# Side-chain choices in a minibinder for a PemK/MazF family toxin

The starting design is an 85-residue minibinder that meets its target, a type II toxin-antitoxin system PemK/MazF family toxin from Paenibacillaceae, through three helices.

Target sequence: MNKEHEHGGAFRASSEKRERNSRTEYAKKLKTKQIYDWLPLQLEMAHHWIEHEKTQTKRNMARGAVHFCQFGENIGCEQNEERPVVIISNNTVNSTSGNVLVIPLTKNLKIRTFPKTGQPILTKEGNPIPRFQSHYFLFKNKYDFLAFDSAAKTEETTSVSKIRLKDHLGSLDEEDISRLETRLKWSFGL

Starting binder: GRRRRRRRRRRRRDWRELRRNLKNPNKPWAAAAIIIKLKRIIGISKEDYKYLKSLIQRLDKGDREAANEISKRAKELIAESKARE

Predicted starting complex, target first:
């Protein structure tokens, strides 16, 4: 075997492993800082709930309302940080429970494309179509309270304490709520 | 009365949340929250609102300098608001 080939190959493999370890170490340091930065806020929110439980429970949330929601720092692919959510629990739950069911929004739109050209497949109105059946797009030209064109990820629907819900940004119309319901049913296998 | 006291409590929480978002303006949703809080707490002109939204779009595309510009403009607007009081 050629000495140069053997040394070159072994050297590149070692360099790639070292780069992966460095990226992992950086990611661990960043996540550690994010968690430590979040813990005081988590405590503040937990104490705020304890001190104001009756007032917080009585906060009336509306189905189809869009709020900022503070998810904090969580694990893996779970939602992190502040982002908009759509309240999708029925109004009986919304008026009586300390929790509501929410669909998180992402600004990372996964769109359908034509396989050959890679061009977006568009609706008659000129809007992109979700790649995933569980996603539903909400556009800022329709809802100016959205900072970004957004995807509602119905497969990531979750219960959150009302204390996590912040600014009311606006509300979806009935057609968009109905289409979200269809995606939600699909996500739950119904 | 009671409505006025609720507005004062909400305003204080809004200020705390704004300060937290300003510590981390590189996150696009945090930057969006900054703008909403500024509008609610001190009010901002239509021109400033459009400018800040344009910076959020640059930030979303990876322009890190946009985060600095958002922070700088937010601080200027806060200072201008306090000077008028």
């Amino acid at each position: 075997m050629n000495k140069e080939h053997e040394h070159g190959g072994a050297f590149r493999a070692s360099s790639e492993k070292r780069e992966r370890n460095s990226r992992t170490e950086y990611a661990k340091k960043l996540k550690t800082k994010q968690i430590y930065d979040w813990l005081p806020l988590q405590l503040e929110m937990a104490h705020h709930w304890i001190e104001h439980e009756k007032t917080q429970t009585k906060r009336n949330m509306a189905r189809g309302a869009v709020h900022f929601c503070q998810f904090g720092e969580n694990i893996g692919c779970e939602q992190n940080e502040e982002r908009p959510v759509v309240i999708i629990s029925n109004n009986t739950v919304n008026s009586t429970s300390g929790n509501v069911l929410v669909i998180p929004l992402t600004k990372n739109l996964k769109i359908r494309t034509f396989p050959k050209t890679g061009q977006p497949i568009l609706t008659k109105e000129g809007n992109p179509i979700p790649r995933f059946q569980s996603h539903y797009f909400l556009f800022k030209n329709k809802y100016d309270f959205l900072a970004f064109d957004s995807a509602a990820k119905t497969e990531e629907t979750t219960s959150v304490s009302k204390i996590r819900l912040k600014d009311h940004l606006g509300s979806l119309d009935e057609e968009d709520i109905s289409r979200l319901e269809t995606r939600l049913k699909w996500s739950f296998g119904l | 009365g009671r409505r006025r006291r609720r507005r004062r409590r909400r305003r204080r929480r809004d200020w705390r949340e704004l300060r937290r978002n300003l510590k981390n303006p590189n996150k696009p949703w945090a930057a969006a929250a900054i703008i909403i809080k500024l509008k609610r707490i001190i009010g901002i002109s239509k021109e400033d609102y459009k400018y800040l939204k344009s910076l959020i779009q640059r930030l979303d595309k990876g322009d890190r300098e946009a985060a600095n510009e958002i922070s700088k403009r937010a601080k200027e607007l806060i200072a201008e608001s306090k000077a008028r009081e």

Arginine-rich helix 1 lies along target L41, E44 and H48. Helix 2 covers target F68 and F148 and forms salt bridges with D167, while helix 3 reaches the target loop carrying A147 and F148. All structures and binding outcomes here come from computation, not measurement. Substitutions are always in the binder, and each mutant is built on, and compared with, the best design so far.

## 1. Positions 49 and 56

What do Y49A and I56G do to the starting design?

Result: Predicted affinity is lower, and neither is kept. Binder Y49 only grazes target D144, but I56 rests against F148, and neither replacement holds a contact. Glycine also favors helices poorly, which may explain why neighboring binder Q57 loses its hydrogen bond to the target A147 backbone.

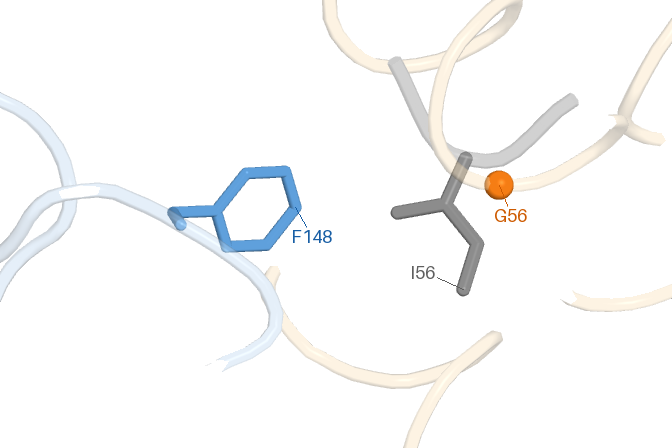
I56G beside target F148, with the old side chain gray, the new one orange and target residues blue. In every panel, a dashed line is a polar contact in that particular model; the text counts only contacts that most of the models share.

## 2. Positions 9 and 32

How does the design respond to R9E and A32Y?

Result: The pair is predicted to be beneficial and is carried forward. In helix 2, alanine hardly reaches target F68 and A147, whereas tyrosine lies against both and hydrogen-bonds to the F145 backbone. Binder E9 merely brushes target H52, so the ring is the likelier contributor.

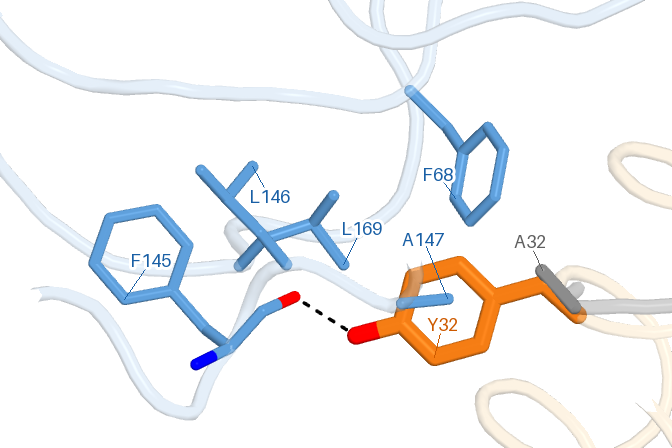
A32Y among target F68, F145 and A147.

## 3. Positions 20, 21, 32 and 53

What follows from R20Y, N21E, Y32T and K53E?

Result: The predicted effect is strongly negative, and the mutant is dropped. It cannot be placed reliably, so its contacts are unknown. The substitutions remove the tyrosine ring and binder R20's salt bridge to target E44. They also put glutamates where the binder hydrogen-bonded to target E82 and the D144 backbone, plausibly inviting repulsion.

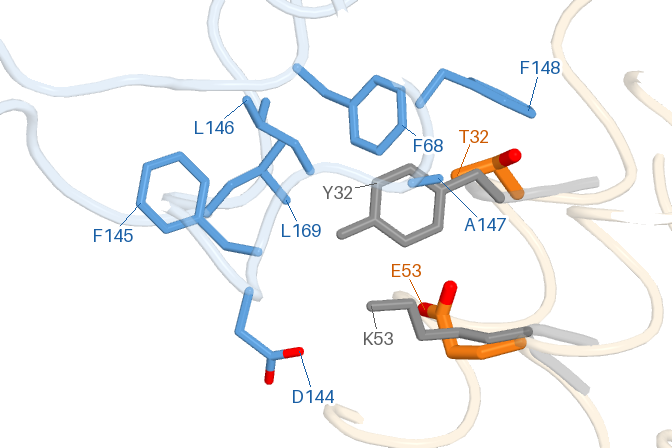
Y32T and K53E, overlaid on the earlier design's pose, near target F68, D144 and F148.

## 4. Positions 6, 9, 17 and 32

How do R6M, E9Q, E17D and Y32V fare?

Result: The modelled interaction gets weaker, so none is adopted. Valine reaches target F68, A147 and F148 but cannot hydrogen-bond to F145. Binder D17 keeps the salt bridge to target K166 while sitting near negatively charged E82. Either drawback could outweigh binder M6's closer contact with target H52.

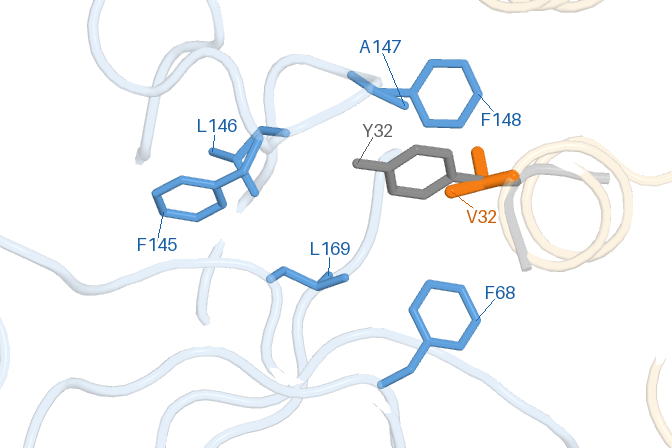
Y32V with target F68, F145, A147 and F148.

## 5. Positions 21, 36 and 53

What happens with N21H, I36V and K53M?

Result: Predicted affinity is higher, and all three stay. Histidine preserves the hydrogen bond to target E82 and also leans against it. Valine retains isoleucine's partners, target F68, D167 and L169. Methionine trades a hydrogen bond to the target D144 backbone for nonpolar contact with A147. Closer packing may account for the gain.

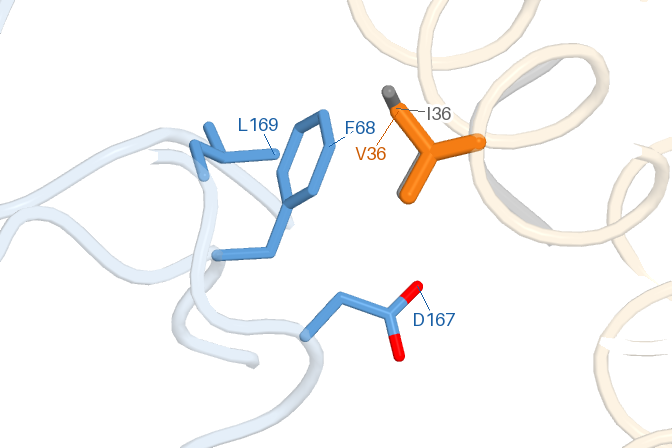
I36V against target F68, D167 and L169.

## 6. Positions 6, 10, 25 and 29

What is the effect of R6E, R10E, P25V and W29E?

Result: The modelled interaction gets stronger, making this the best design so far. The pose shifts. Binder E6 hydrogen-bonds to target H48 and Q56 and nestles against H52 and T55, while binder E10 meets H48. Position 29 gives up target R83, P84 and F148 for K107, and loop position 25 still has no steady partner. Acidic side chains seem to suit the histidine-bearing target helix better than arginines.

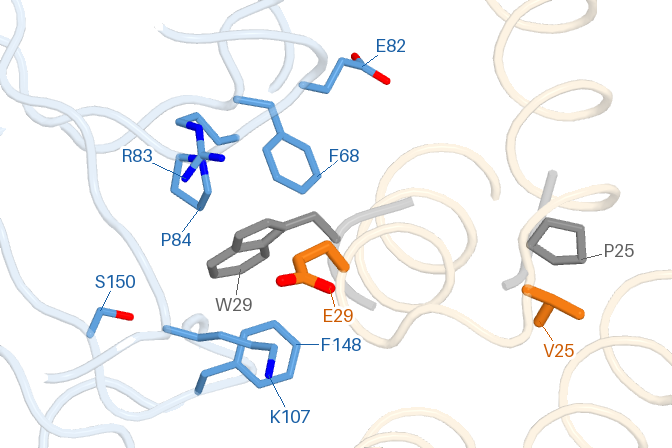
W29E and P25V, with target R83, P84, K107 and F148.

## 7. Positions 29 and 53

Where do E29Q and M53I lead?

Result: The predicted effect is negative, and both are discarded. Glutamine leaves target K107 for the E82 backbone, while isoleucine touches A147 as methionine does. Losing a negative charge near the lysine may matter, as may placing a beta-branched residue in helix 3.

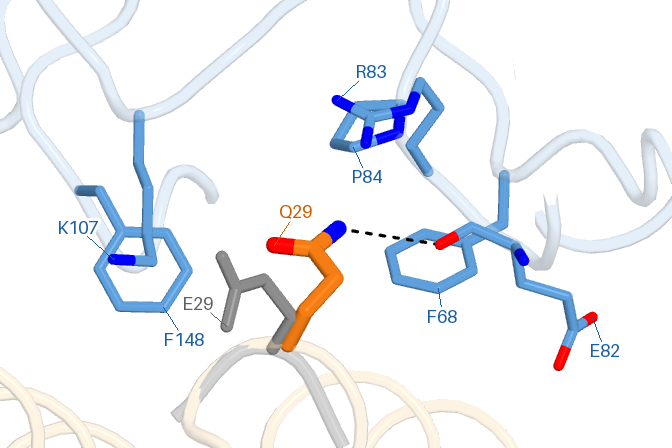
E29Q near target E82 and K107.

## 8. Positions 35 and 56

How do I35L and I56V affect the design?

Result: They are predicted to be beneficial and join the best design so far. Binder position 35 has no lasting target contact either way, and V56 keeps target F148 but loses A147. The contacts do not explain the improvement.

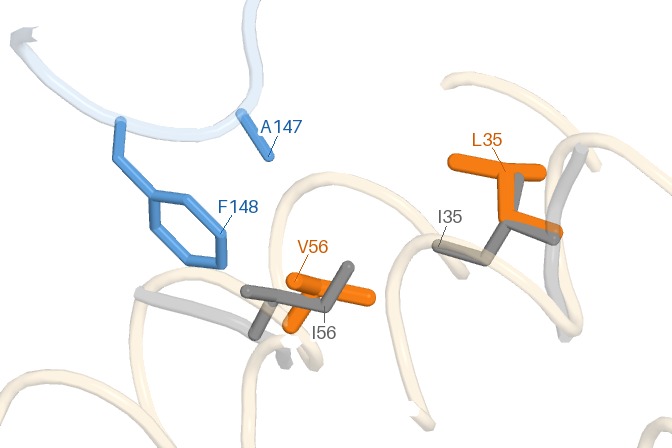
I56V and I35L, with target A147 and F148.

## 9. Positions 6, 32 and 53

What comes of E6R, Y32A and M53K?

Result: Predicted affinity is much lower, and these reversions are rejected. Arginine loses the hydrogen bonds to target H48 and Q56, retaining only contact with H52. Alanine keeps just F148 from the tyrosine's broad target patch. Lysine's hydrogen bonds to the target D144 and L146 backbone apparently cannot compensate.

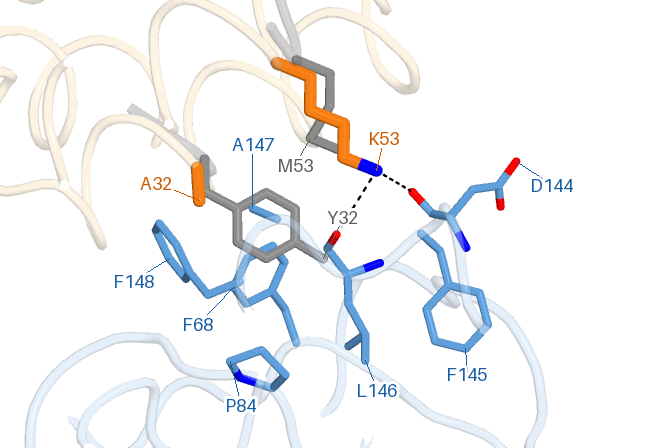
Y32A and M53K near target F68, D144, L146 and F148.

## 10. Positions 5, 53 and 57

How does a mutant with R5F, M53S and Q57V compare?

Result: The modelled interaction gets much weaker, so it is set aside. Serine loses contact with target A147, and valine cannot replace glutamine's hydrogen bond to that residue's backbone. Binder position 5 remains peripheral, which suggests that the cost lies in helix 3.

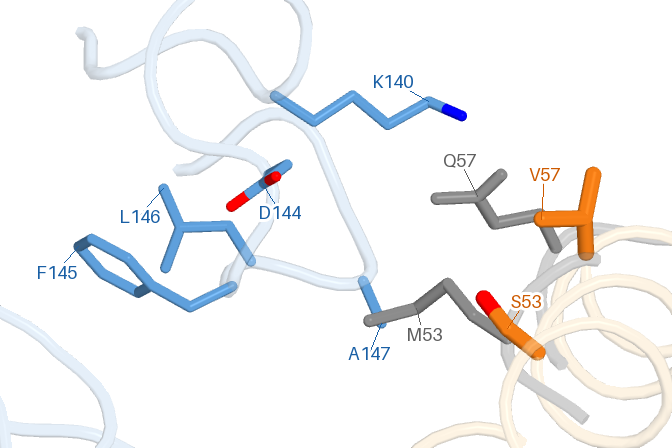
Q57V and M53S near target K140 and A147.

## 11. Positions 6, 36 and 57

What do E6W, V36A and Q57E bring?

Result: Together they are predicted to be deleterious, and none is retained. Tryptophan touches target H52 without glutamate's hydrogen bonds, and alanine falls short of L169. Binder E57 gains a salt bridge to target K140 but loses the A147 backbone bond, as expected of a carboxylate, which lacks glutamine's donor group.

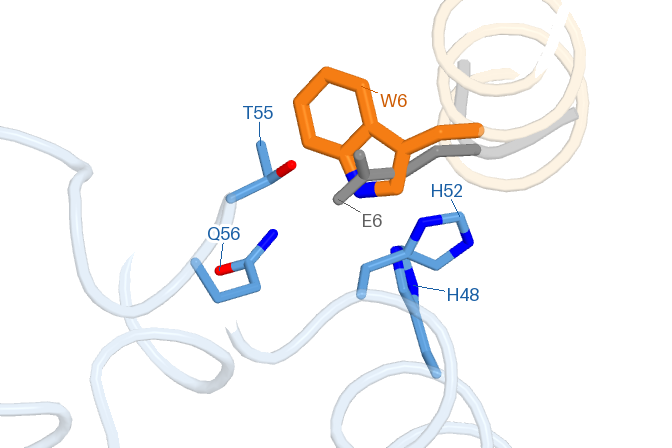
E6W beside target H48, H52, T55 and Q56.

## 12. Positions 10, 16, 32 and 33

What changes with E10Q, R16K, Y32I and A33L?

Result: Predicted affinity is far lower, leaving the best design so far unchanged. Isoleucine loses target F145, L146 and F148. Binder Q10 scarcely meets target H48, and the unchanged binder E6 loses its hydrogen bonds. These losses probably dominate, since lysine preserves the salt bridge to target E44 and leucine adds contact with E82.

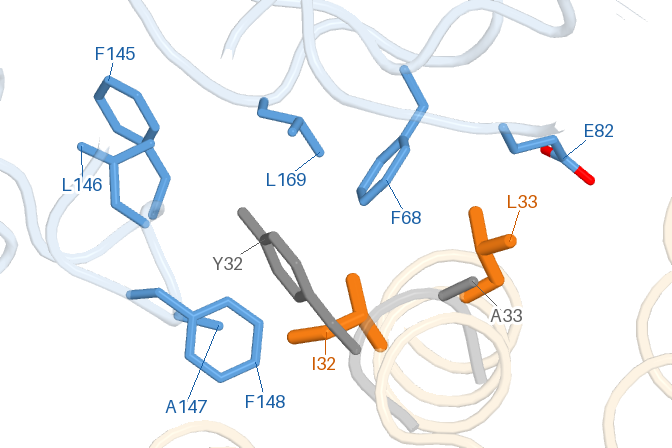
Y32I and A33L with target F68, E82, F145 and F148.

## 13. Positions 17 and 21

How do E17Y and H21M perform?

Result: Their predicted effect is negative, and they go no further. Tyrosine hydrogen-bonds to target Q70 and E82 and removes a like-charge pairing with E82, but forfeits the K166 salt bridge. Methionine cannot keep histidine's bond to E82. Binder E6 also loses its hydrogen bonds, suggesting that the disturbance travels along helix 1.

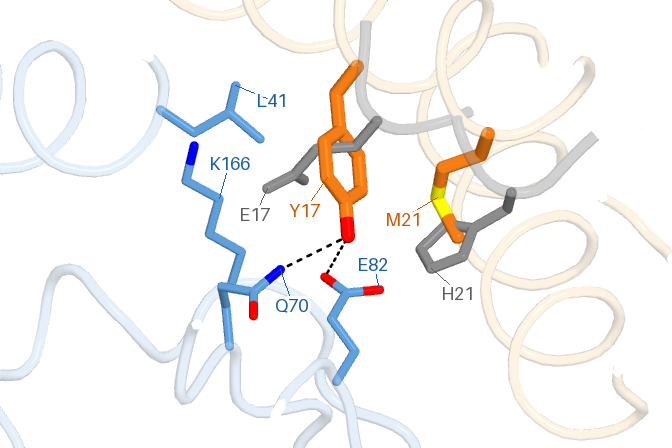
E17Y and H21M near target Q70, E82 and K166.

## 14. Positions 10, 17, 32 and 36

What results from E10T, E17Q, Y32F and V36S?

Result: The modelled interaction gets weaker, and the set is not kept. Phenylalanine covers tyrosine's target patch and L169 but lacks the hydroxyl for bonding to F145. Serine exchanges target L169 for a hydrogen bond to D167. In helix 1, threonine loses target H48, glutamine loses the K166 salt bridge, and binder E6's hydrogen bonds disappear, so the hydroxyl's own worth is uncertain.

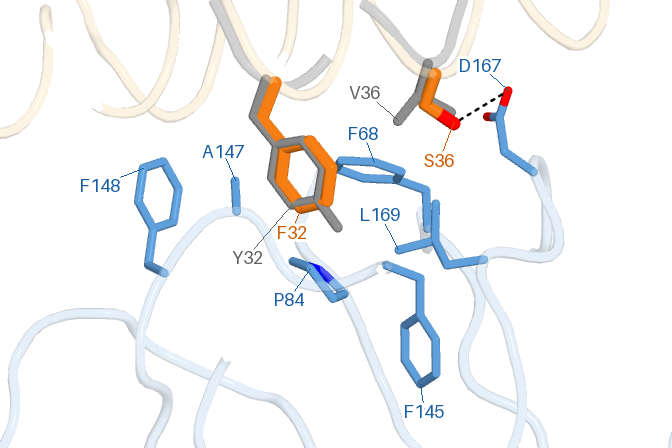
Y32F and V36S among target F68, F145, D167 and L169.

## 15. Positions 6 and 57

What do E6Q and Q57W do?

Result: The pair is predicted to be deleterious and is left out. Tryptophan preserves contact with target K140 and the A147 backbone bond. Glutamine, though similar to glutamate in size, only skims target H52, and binder E9 and E10 lose their hold on the target histidines. This points tentatively to the charge at position 6.

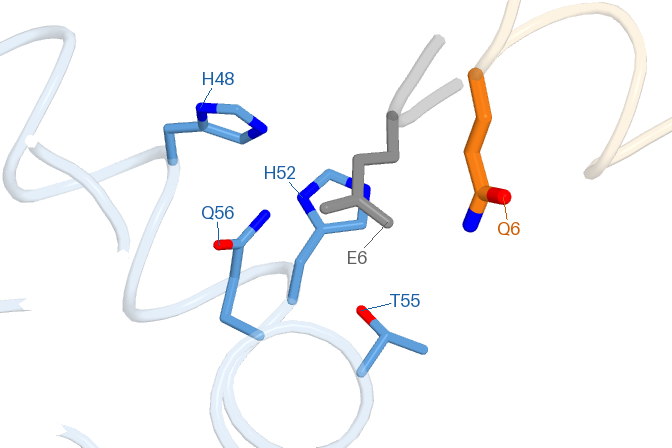
E6Q beside target H48, H52, T55 and Q56.

## The best design and what the target wants

Mutant 8 is the best overall, with a confidently modelled interface and much higher predicted affinity than the starting design.

Final binder: GRRRRERREERRRDWRELRRHLKNVNKPEAAYAILVKLKRIIGISKEDYKYLMSLVQRLDKGDREAANEISKRAKELIAESKARE

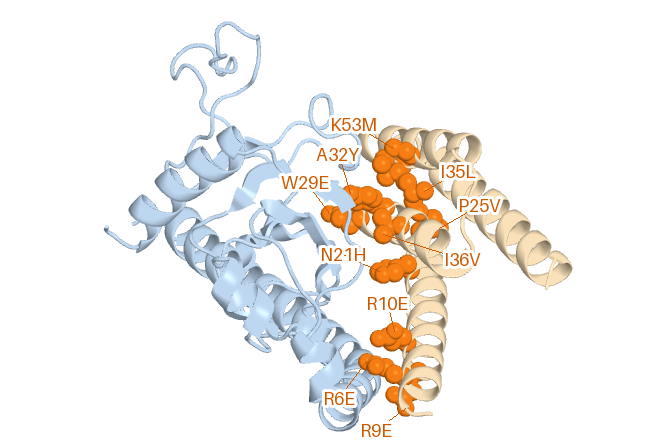
The final complex, with the target pale blue, the binder pale orange and side chains that differ from the start as orange spheres.

Every mutant combines substitutions, so preferences at individual positions are inferences. In helix 1, the predictions favor glutamates at 6 and 10 facing target H48 and its neighbors, a positive residue at 16 for target E44, glutamate at 17 for target K166, and a hydrogen-bonding histidine at 21 for target E82.

In helix 2, they favor tyrosine at 32, spanning target F68 and the F145 to F148 loop, a compact hydrophobic residue at 36 that reaches target L169, and glutamate at 29 near target K107. Binder K37 and R40, never varied, pair with target D167.

In helix 3, they favor methionine at 53 against target A147, valine at 56 against F148, and glutamine at 57 bonding to the A147 backbone.

The predictions argue against removing the negative charge at 6, shrinking the side chain at 32, or stripping helix 3 of its contacts with target A147 and F148.